Changing a minibinder against a XerD-like recombinase domain

The target is the Tyr recombinase domain of the XerD-like tyrosine recombinase from Streptococcus mutans serotype c.

Target sequence: PLLTPAYQEVDLSVLYRKIGDSKGQLIALLIVELGLSPSEIIQLKWENIALEFQVLTIVNEKVMRILEIPQLLLPYLEGEHKAVYLFDNKGEAYSRQWLFQKLNYYLASVDLSQMTAQKLREQYIIKEKNKGTAILDLTRKLGLKSPVTLEKYFKN

Starting binder sequence: MKKYTKESVRKHLERIAKSDFGPSSSEISEEAVELYLSLIEDLKAGKKGIVPKFPDEDSARYFQKFLKEPPNA

The predicted pose of the binder on its target:
């Protein structure tokens, strides 16, 4: 019987097999490893990727979120790229609908049809909490204006 | 990773500012240069989850471009 809180880590090991295989896998990994939202992902540009420092940067007004790129993502990010966007639609960003279609297709293909972008982002939050990341630090890492939406994960 | 000085950082950032905002762009402040050096050292040390706040949005954008194309010196 389930007597534990709903906020537990799930087995997502399948996401890490055959790295470099699909756009859907990259989308899933950007969410679960870096906590990026769908809107942030479709707006990612190659200028956000600084491989010499192995970081991804997102600027919002005066604040920069500097996120460490996991080594496992390098097969997707290495090389010369002339496009503007990481997911480039002839010089423009794709829609959030396109992203959900790619992500959901991939997740179904690896028997994770129950997962969604939202649930993957929750897994990032749960993993960060379990590693000991303080709620205010995580608020800043996610680009949130307040910790309110995170409080449910940090309840006693 | 390369060692950076205040002068090399300032010179490179001024080049970025001029190329993106034209010759009348604002001068790079000493505060911004010192912040950039501090951030570079944090990154070299492997510090994670860094979320700096810059004096202005232009300074943040200049640093983003700096990280993408750091100076050779």
């Amino acid at each position: 019987p389930l007597l534990t809180p709903a906020y537990q880590e799930v087995d997502l090991s399948v996401l890490y097999r055959k790295i470099g295989d699909s756009k859907g896998q990259l989308i899933a990994l950007l969410i679960v490893e870096l906590g990026l939202s769908p809107s942030e992902i479709i707006q990612l540009k190659w200028e956000n990727i600084a491989l010499e420092f192995q970081v991804l940067t997102i600027v919002n007004e005066k604040v920069m979120r500097i996120l460490e790129i996991p080594q496992l993502l390098l097969p997707y990010l290495e090389g010369e790229h002339k496009a503007v966007y990481l997911f480039d639609n002839k010089g423009e960003a794709y829609s959030r609908q396109w992203l959900f279609q790619k992500l959901n297709y991939y997740l179904a293909s690896v028997d994770l049809s129950q997962m969604t972008a939202q649930k993957l982002r929750e897994q990032y939050i749960i993993k960060e909490k379990n590693k000991g990341t303080a709620i205010l630090d995580l608020t800043r890492k996610l680009g949130l204006k307040s910790p309110v939406t995170l409080e449910k994960y940090f309840k006693n | 990773m390369k060692k950076y000085t205040k002068e090399s950082v300032r010179k490179h950032l001024e080049r970025i500012a001029k190329s993106d905002f034209g010759p009348s762009s604002s001068e790079i402040s000493e505060e911004a240069v010192e912040l950039y050096l501090s951030l570079i050292e944090d990154l070299k040390a492997g510090k994670k989850g860094i979320v700096p706040k810059f004096p202005d949005e232009d300074s943040a954008r200049y640093f983003q471009k700096f990280l993408k194309e750091p100076p050779n010196a």

All structures and binding outcomes here are computed predictions, not laboratory measurements.

The first step changes the binder by P52M and Q64L, and predicted binding is reduced. In the binder's strand, M52 keeps proline's backbone hydrogen bond with target M64 but loses its packing against target M64 and I66. In helix 3, L64 trades glutamine's hydrogen bonds to target T57 for nonpolar contact with target T57, V59 and M64. Either could be costly, and the starting design remains the template.

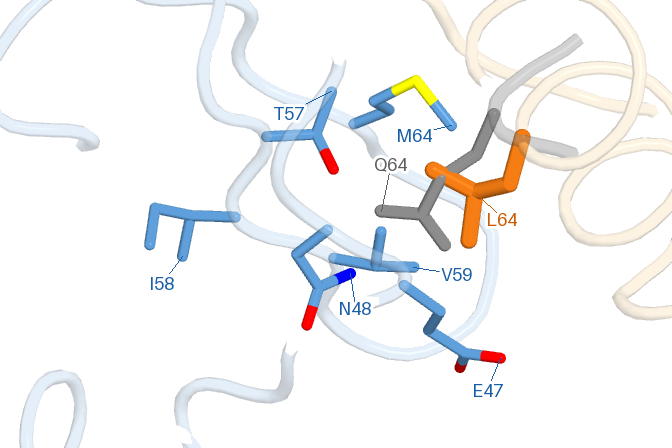
Q64L near target T57, V59 and M64, with the old side chain gray, the new one orange and target residues blue. Here and below, any dashes link polar atoms that lie close in one sampled model; the text follows the consensus of the predictions, so the two can differ.

P52A with K68L improves predicted binding, and this becomes the template. A52 also keeps only the backbone bond, so losing proline's packing is evidently tolerable. In helix 3, K68 hydrogen-bonded to the backbone of target W46 and I49, whereas L68 rests against target E47 and A50. Leucine may suit that patch because it is cheaper to shield from water than lysine, though the two changes cannot be separated.

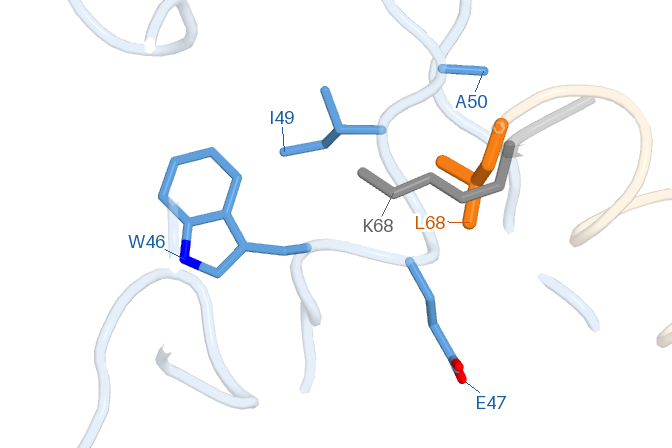
K68L with target W46, E47, I49 and A50.

Combining I40L and I50Q reduces predicted binding sharply. I40, in helix 2, had no consistent target contact, while I50 in the strand paired with and lay against target I66. The variant cannot be placed reliably on the target, so there are no new contacts to explain the drop.

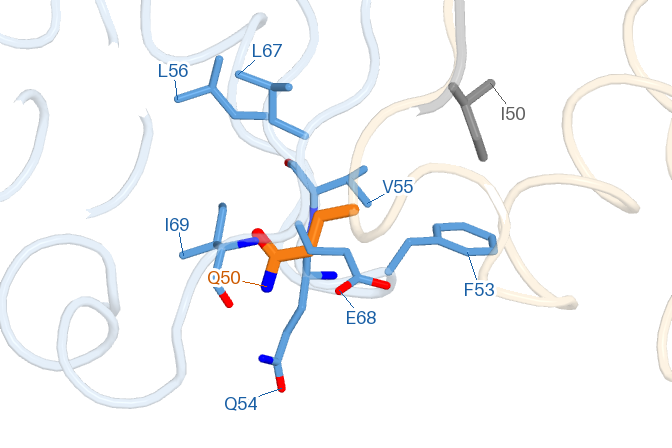
I50Q laid onto the template's pose, near target V55, L67 and E68.

With L43V, G49V and L68V, predicted binding is reduced. V43 in helix 2 still meets target F53 and adds target I66, V49 brings a side chain against target K141, and V68 keeps leucine's partners. The contacts show no obvious loss, but valine is less comfortable in helices than leucine, and replacing a loop glycine restricts the backbone.

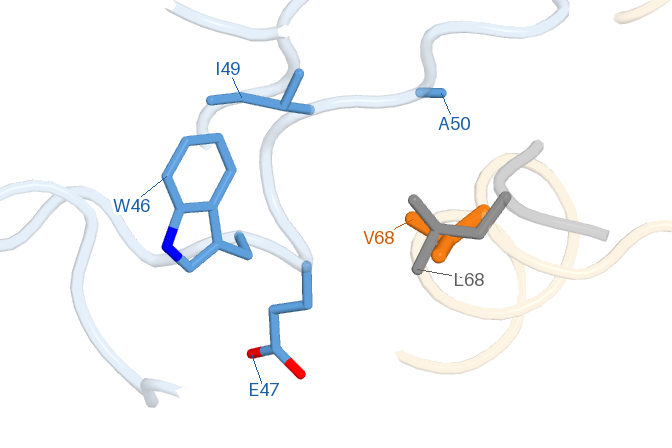
L68V with target W46, E47, I49 and A50.

R15K, I50Q and K53E leave predicted binding essentially unchanged, so the template stays. Position 15 in helix 1 has no regular target contact. Q50 retains both the backbone bond and the packing with target I66, so glutamine can be accommodated here. E53 in the strand forms a salt bridge with target K62, without a net benefit in this combination.

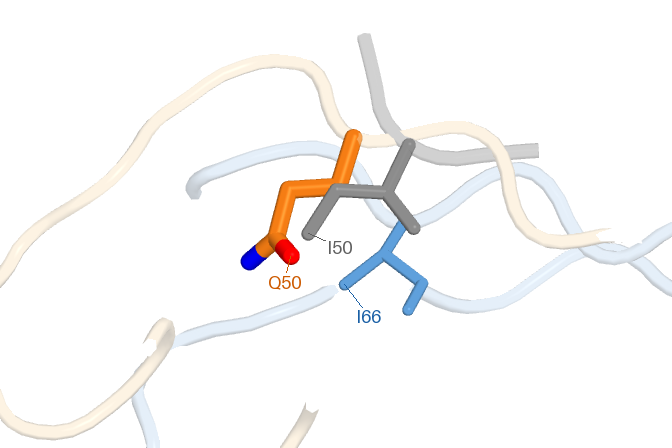
I50Q beside target I66.

Predicted binding is reduced by R61S and L67M, both in helix 3. Arginine's long side chain lay against target V59, and serine no longer does. M67 keeps leucine's contact with target F53 and extends to target T57 and M64. The lost cover over the valine is a plausible cause, although methionine's flexibility could also count against it.

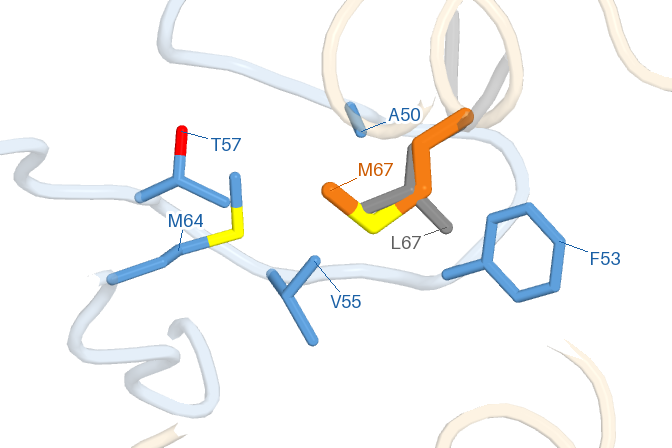
L67M among target F53, T57 and M64.

Next come H12Q, E30D and K53E, which improve predicted binding and give a new template. Positions 12 and 30, in helices 1 and 2, make no steady contact before or after. K53 only grazed target K62 and V63, while E53 lies against both and pairs its charge with the lysine. That is sensible chemistry, but the same bridge brought no net gain earlier, so the other changes may matter too.

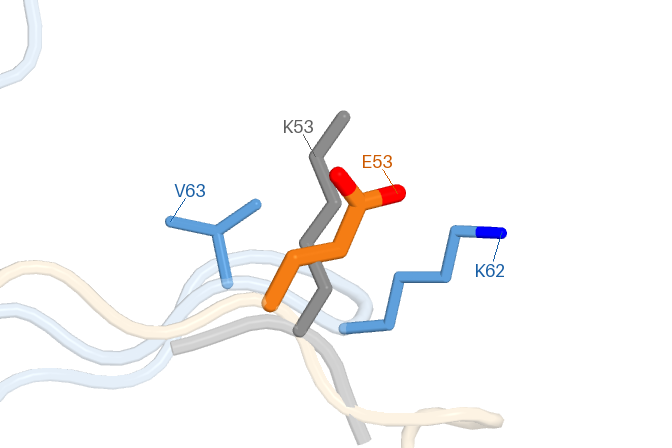
K53E with target K62 and V63.

V51L together with F63M greatly reduces predicted binding. V51 in the strand sat against target R65 and R140, and F63 in helix 3 against target M64. No dependable pose emerges for the variant. Valine's preference for strands and phenylalanine's rigid ring may both help hold the binding surface in shape.

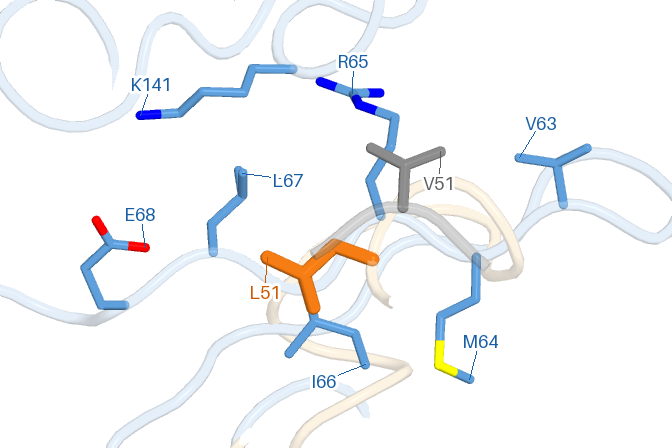
V51L laid onto the template's pose, near target R65, I66 and K141.

The step combining I40L, K65Q and N72K reduces predicted binding. L40 now reaches target F53, but neutral Q65 in helix 3 gives up lysine's salt bridge with target E47, and binder L67 loses contact with target A50. Position 72, in the tail, makes no lasting contact either way. None of these effects can be singled out as the cause.

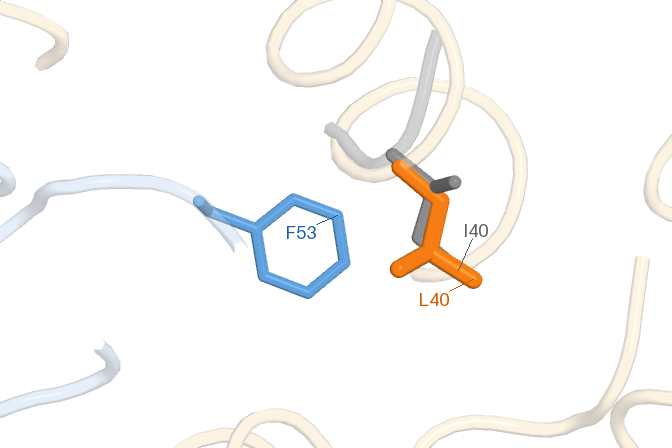
I40L beside target F53.

For Y36A and S38K in helix 2, predicted binding is improved, and both are carried into the template. Neither position has a steady target contact, old or new. Elsewhere, binder Q64 gains packing against target V59 while binder L67 leaves target A50. Any benefit is presumably indirect, perhaps because alanine and lysine both favor helices.

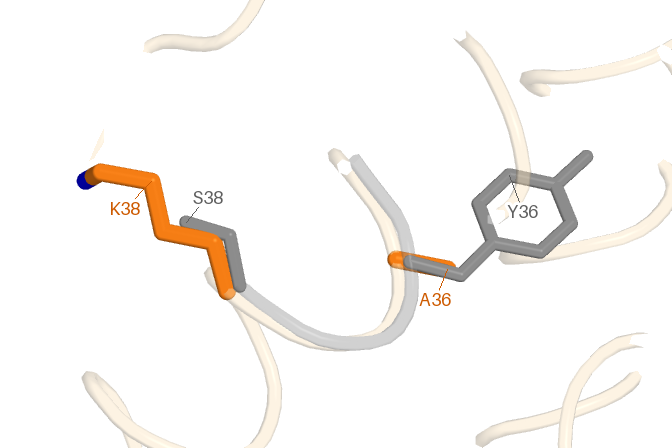
Y36A and S38K, with no target residue close enough to be drawn.

K47N and R61I reduce predicted binding. Loop position 47 has no regular target contact with either residue. I61, although hydrophobic, loses arginine's contact with target V59 just as serine did, which suggests that reach matters here. The backbone hydrogen bond from binder V51 to target R140 also disappears.

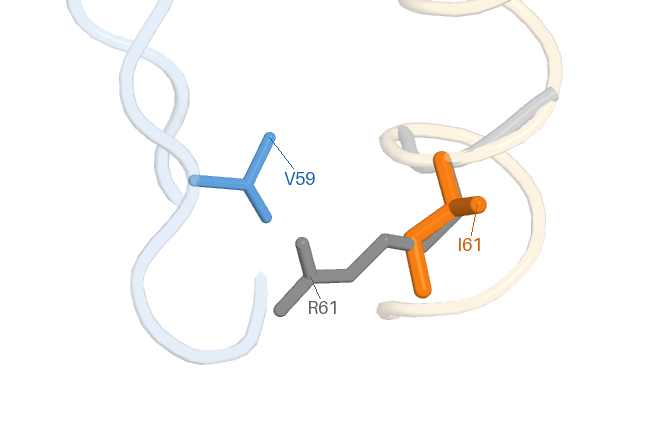
R61I near target V59.

With L43K and F63M, predicted binding is strongly reduced. K43 leaves the side chain of target F53, hydrogen-bonding to its backbone and leaning on target V55 instead, which puts a charge in a largely nonpolar patch. M63 still touches target M64. F63M has now accompanied two large drops, which makes it suspect, though it has not been tried alone.

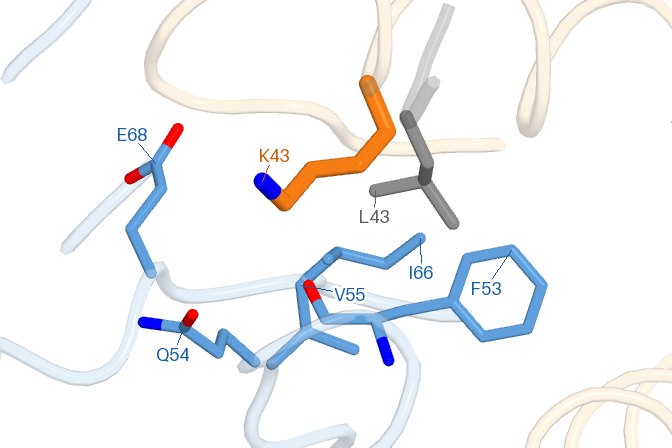
L43K near target F53, V55 and I66.

Predicted binding is about unchanged by R15K, I28V and I50Q, and the template is kept. Position 15 and loop position 28 still make no steady contact. Q50 again preserves isoleucine's backbone bond and packing with target I66.

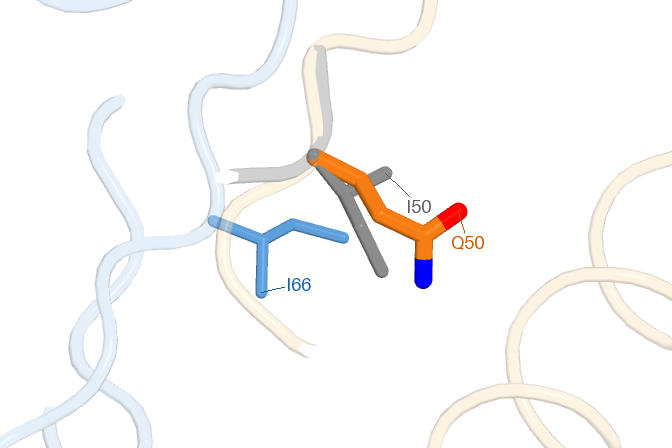
I50Q next to target I66.

S8M with I50Q also leaves predicted binding essentially unchanged, and neither is adopted. Position 8 in helix 1 does not engage the target. This time Q50 keeps only its backbone bond with target I66, while binder I40 and P70 pick up target F53. At position 50, the backbone pairing seems to count for more than the side chain.

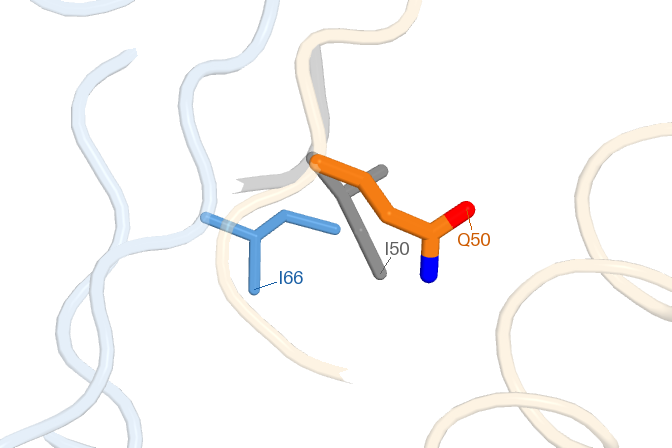
I50Q and target I66.

After I40L and Y62I, predicted binding is practically unchanged, so the template stands. Position 62 in helix 3 has no consistent target contact as either residue. L40 and binder P70 both gain contact with target F53, but extra packing around that ring brings no evident reward.

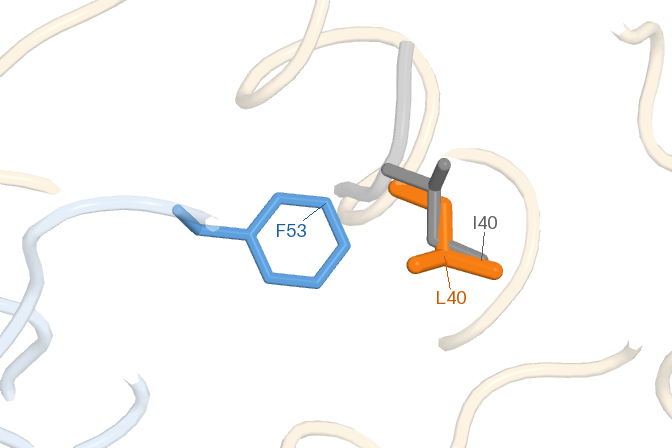
I40L next to target F53.

S25P, I40L and I50Q together leave predicted binding about unchanged and are set aside. Loop position 25 stays out of contact, L40 meets target F53, Q50 keeps only its backbone bond with target I66, and binder K44 gains a salt bridge with target E52. I40L and I50Q were the pair behind an earlier large drop, so their effect appears to depend on the surrounding sequence.

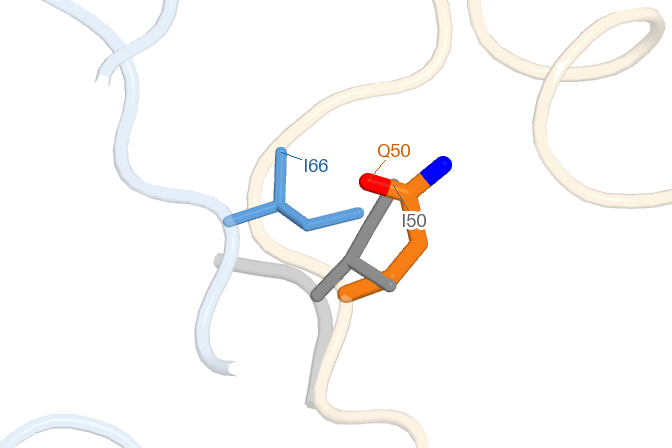
I50Q alongside target I66.

F54Y with E57D reduces predicted binding by a wide margin. Y54, just past the strand, keeps phenylalanine's backbone bond with target K62 and its packing against target M64. D57 in helix 3 still touches target E61 and adds a hydrogen bond to the backbone of target K62. These contacts do not explain the drop, though a poorly accommodated hydroxyl or the shorter acid might.

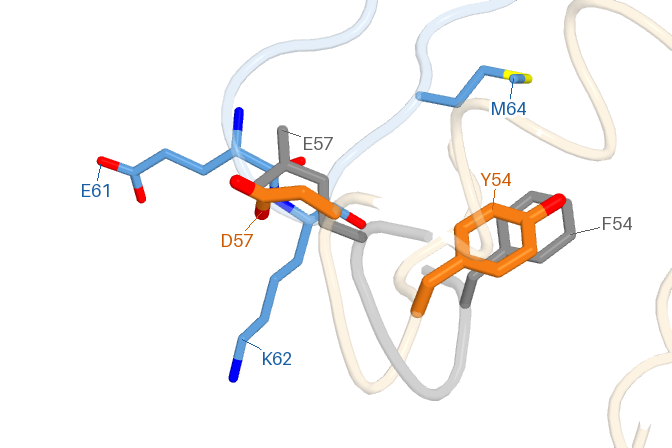
F54Y and E57D with target E61, K62 and M64.

S8M and K65Q leave predicted binding essentially unchanged and are not carried forward. M8 makes no steady contact, and Q65 only brushes target E47 where lysine formed a salt bridge. That bridge looks dispensable, so its loss alone probably does not account for the earlier reduction involving K65Q.

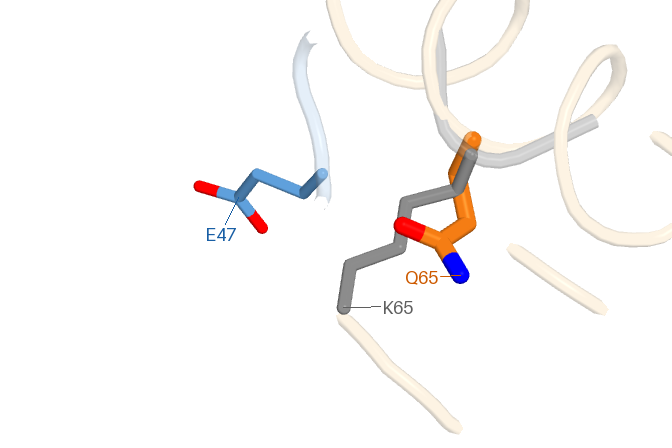
K65Q beside target E47.

The best design overall carries H12Q, E30D, Y36A, S38K, P52A, K53E and K68L. Its predicted binding is greatly improved over the start, and its interface is modelled with confidence.

Final binder sequence: MKKYTKESVRKQLERIAKSDFGPSSSEISDEAVELALKLIEDLKAGKKGIVAEFPDEDSARYFQKFLLEPPNA

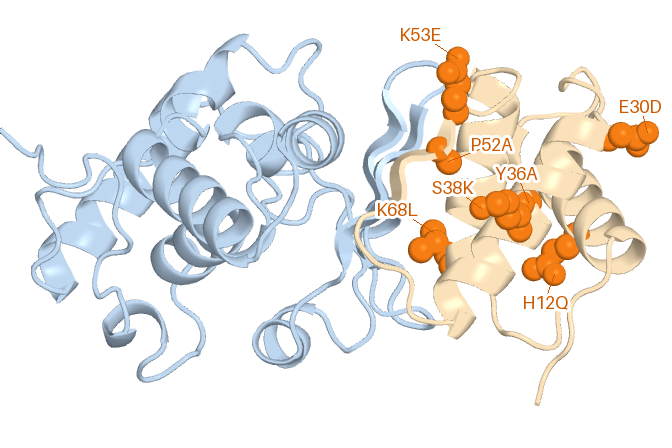
The final complex, with the target pale blue, the binder pale orange and side chains that differ from the start as orange spheres.

The predictions favor a binder that pairs backbone to backbone with this target, through binder positions 50, 52 and 54 against target I66, M64 and K62. Position 50 generally accepts isoleucine or glutamine. The favored residues beside it are valine at 51, against target R65 and R140, a small alanine at 52, and glutamate at 53, opposite target K62.

Around that strand, the predictions favor nonpolar cover, with binder L43 and L67 on target F53, binder F54 and F63 on target M64, and binder L68 on target E47 and A50. In helix 3, they also favor glutamate at 57, a long arginine at 61 reaching target V59, and glutamine at 64 hydrogen-bonding to target T57. The charge at 65 appears optional.

Since changes always came in groups, the warnings attach to combinations. The predictions most disfavor those that put lysine at 43, leucine at 51, methionine at 63, or tyrosine at 54 with aspartate at 57, and they also go against shortening R61. Added contacts do not by themselves improve predicted binding, while changes away from the interface sometimes do.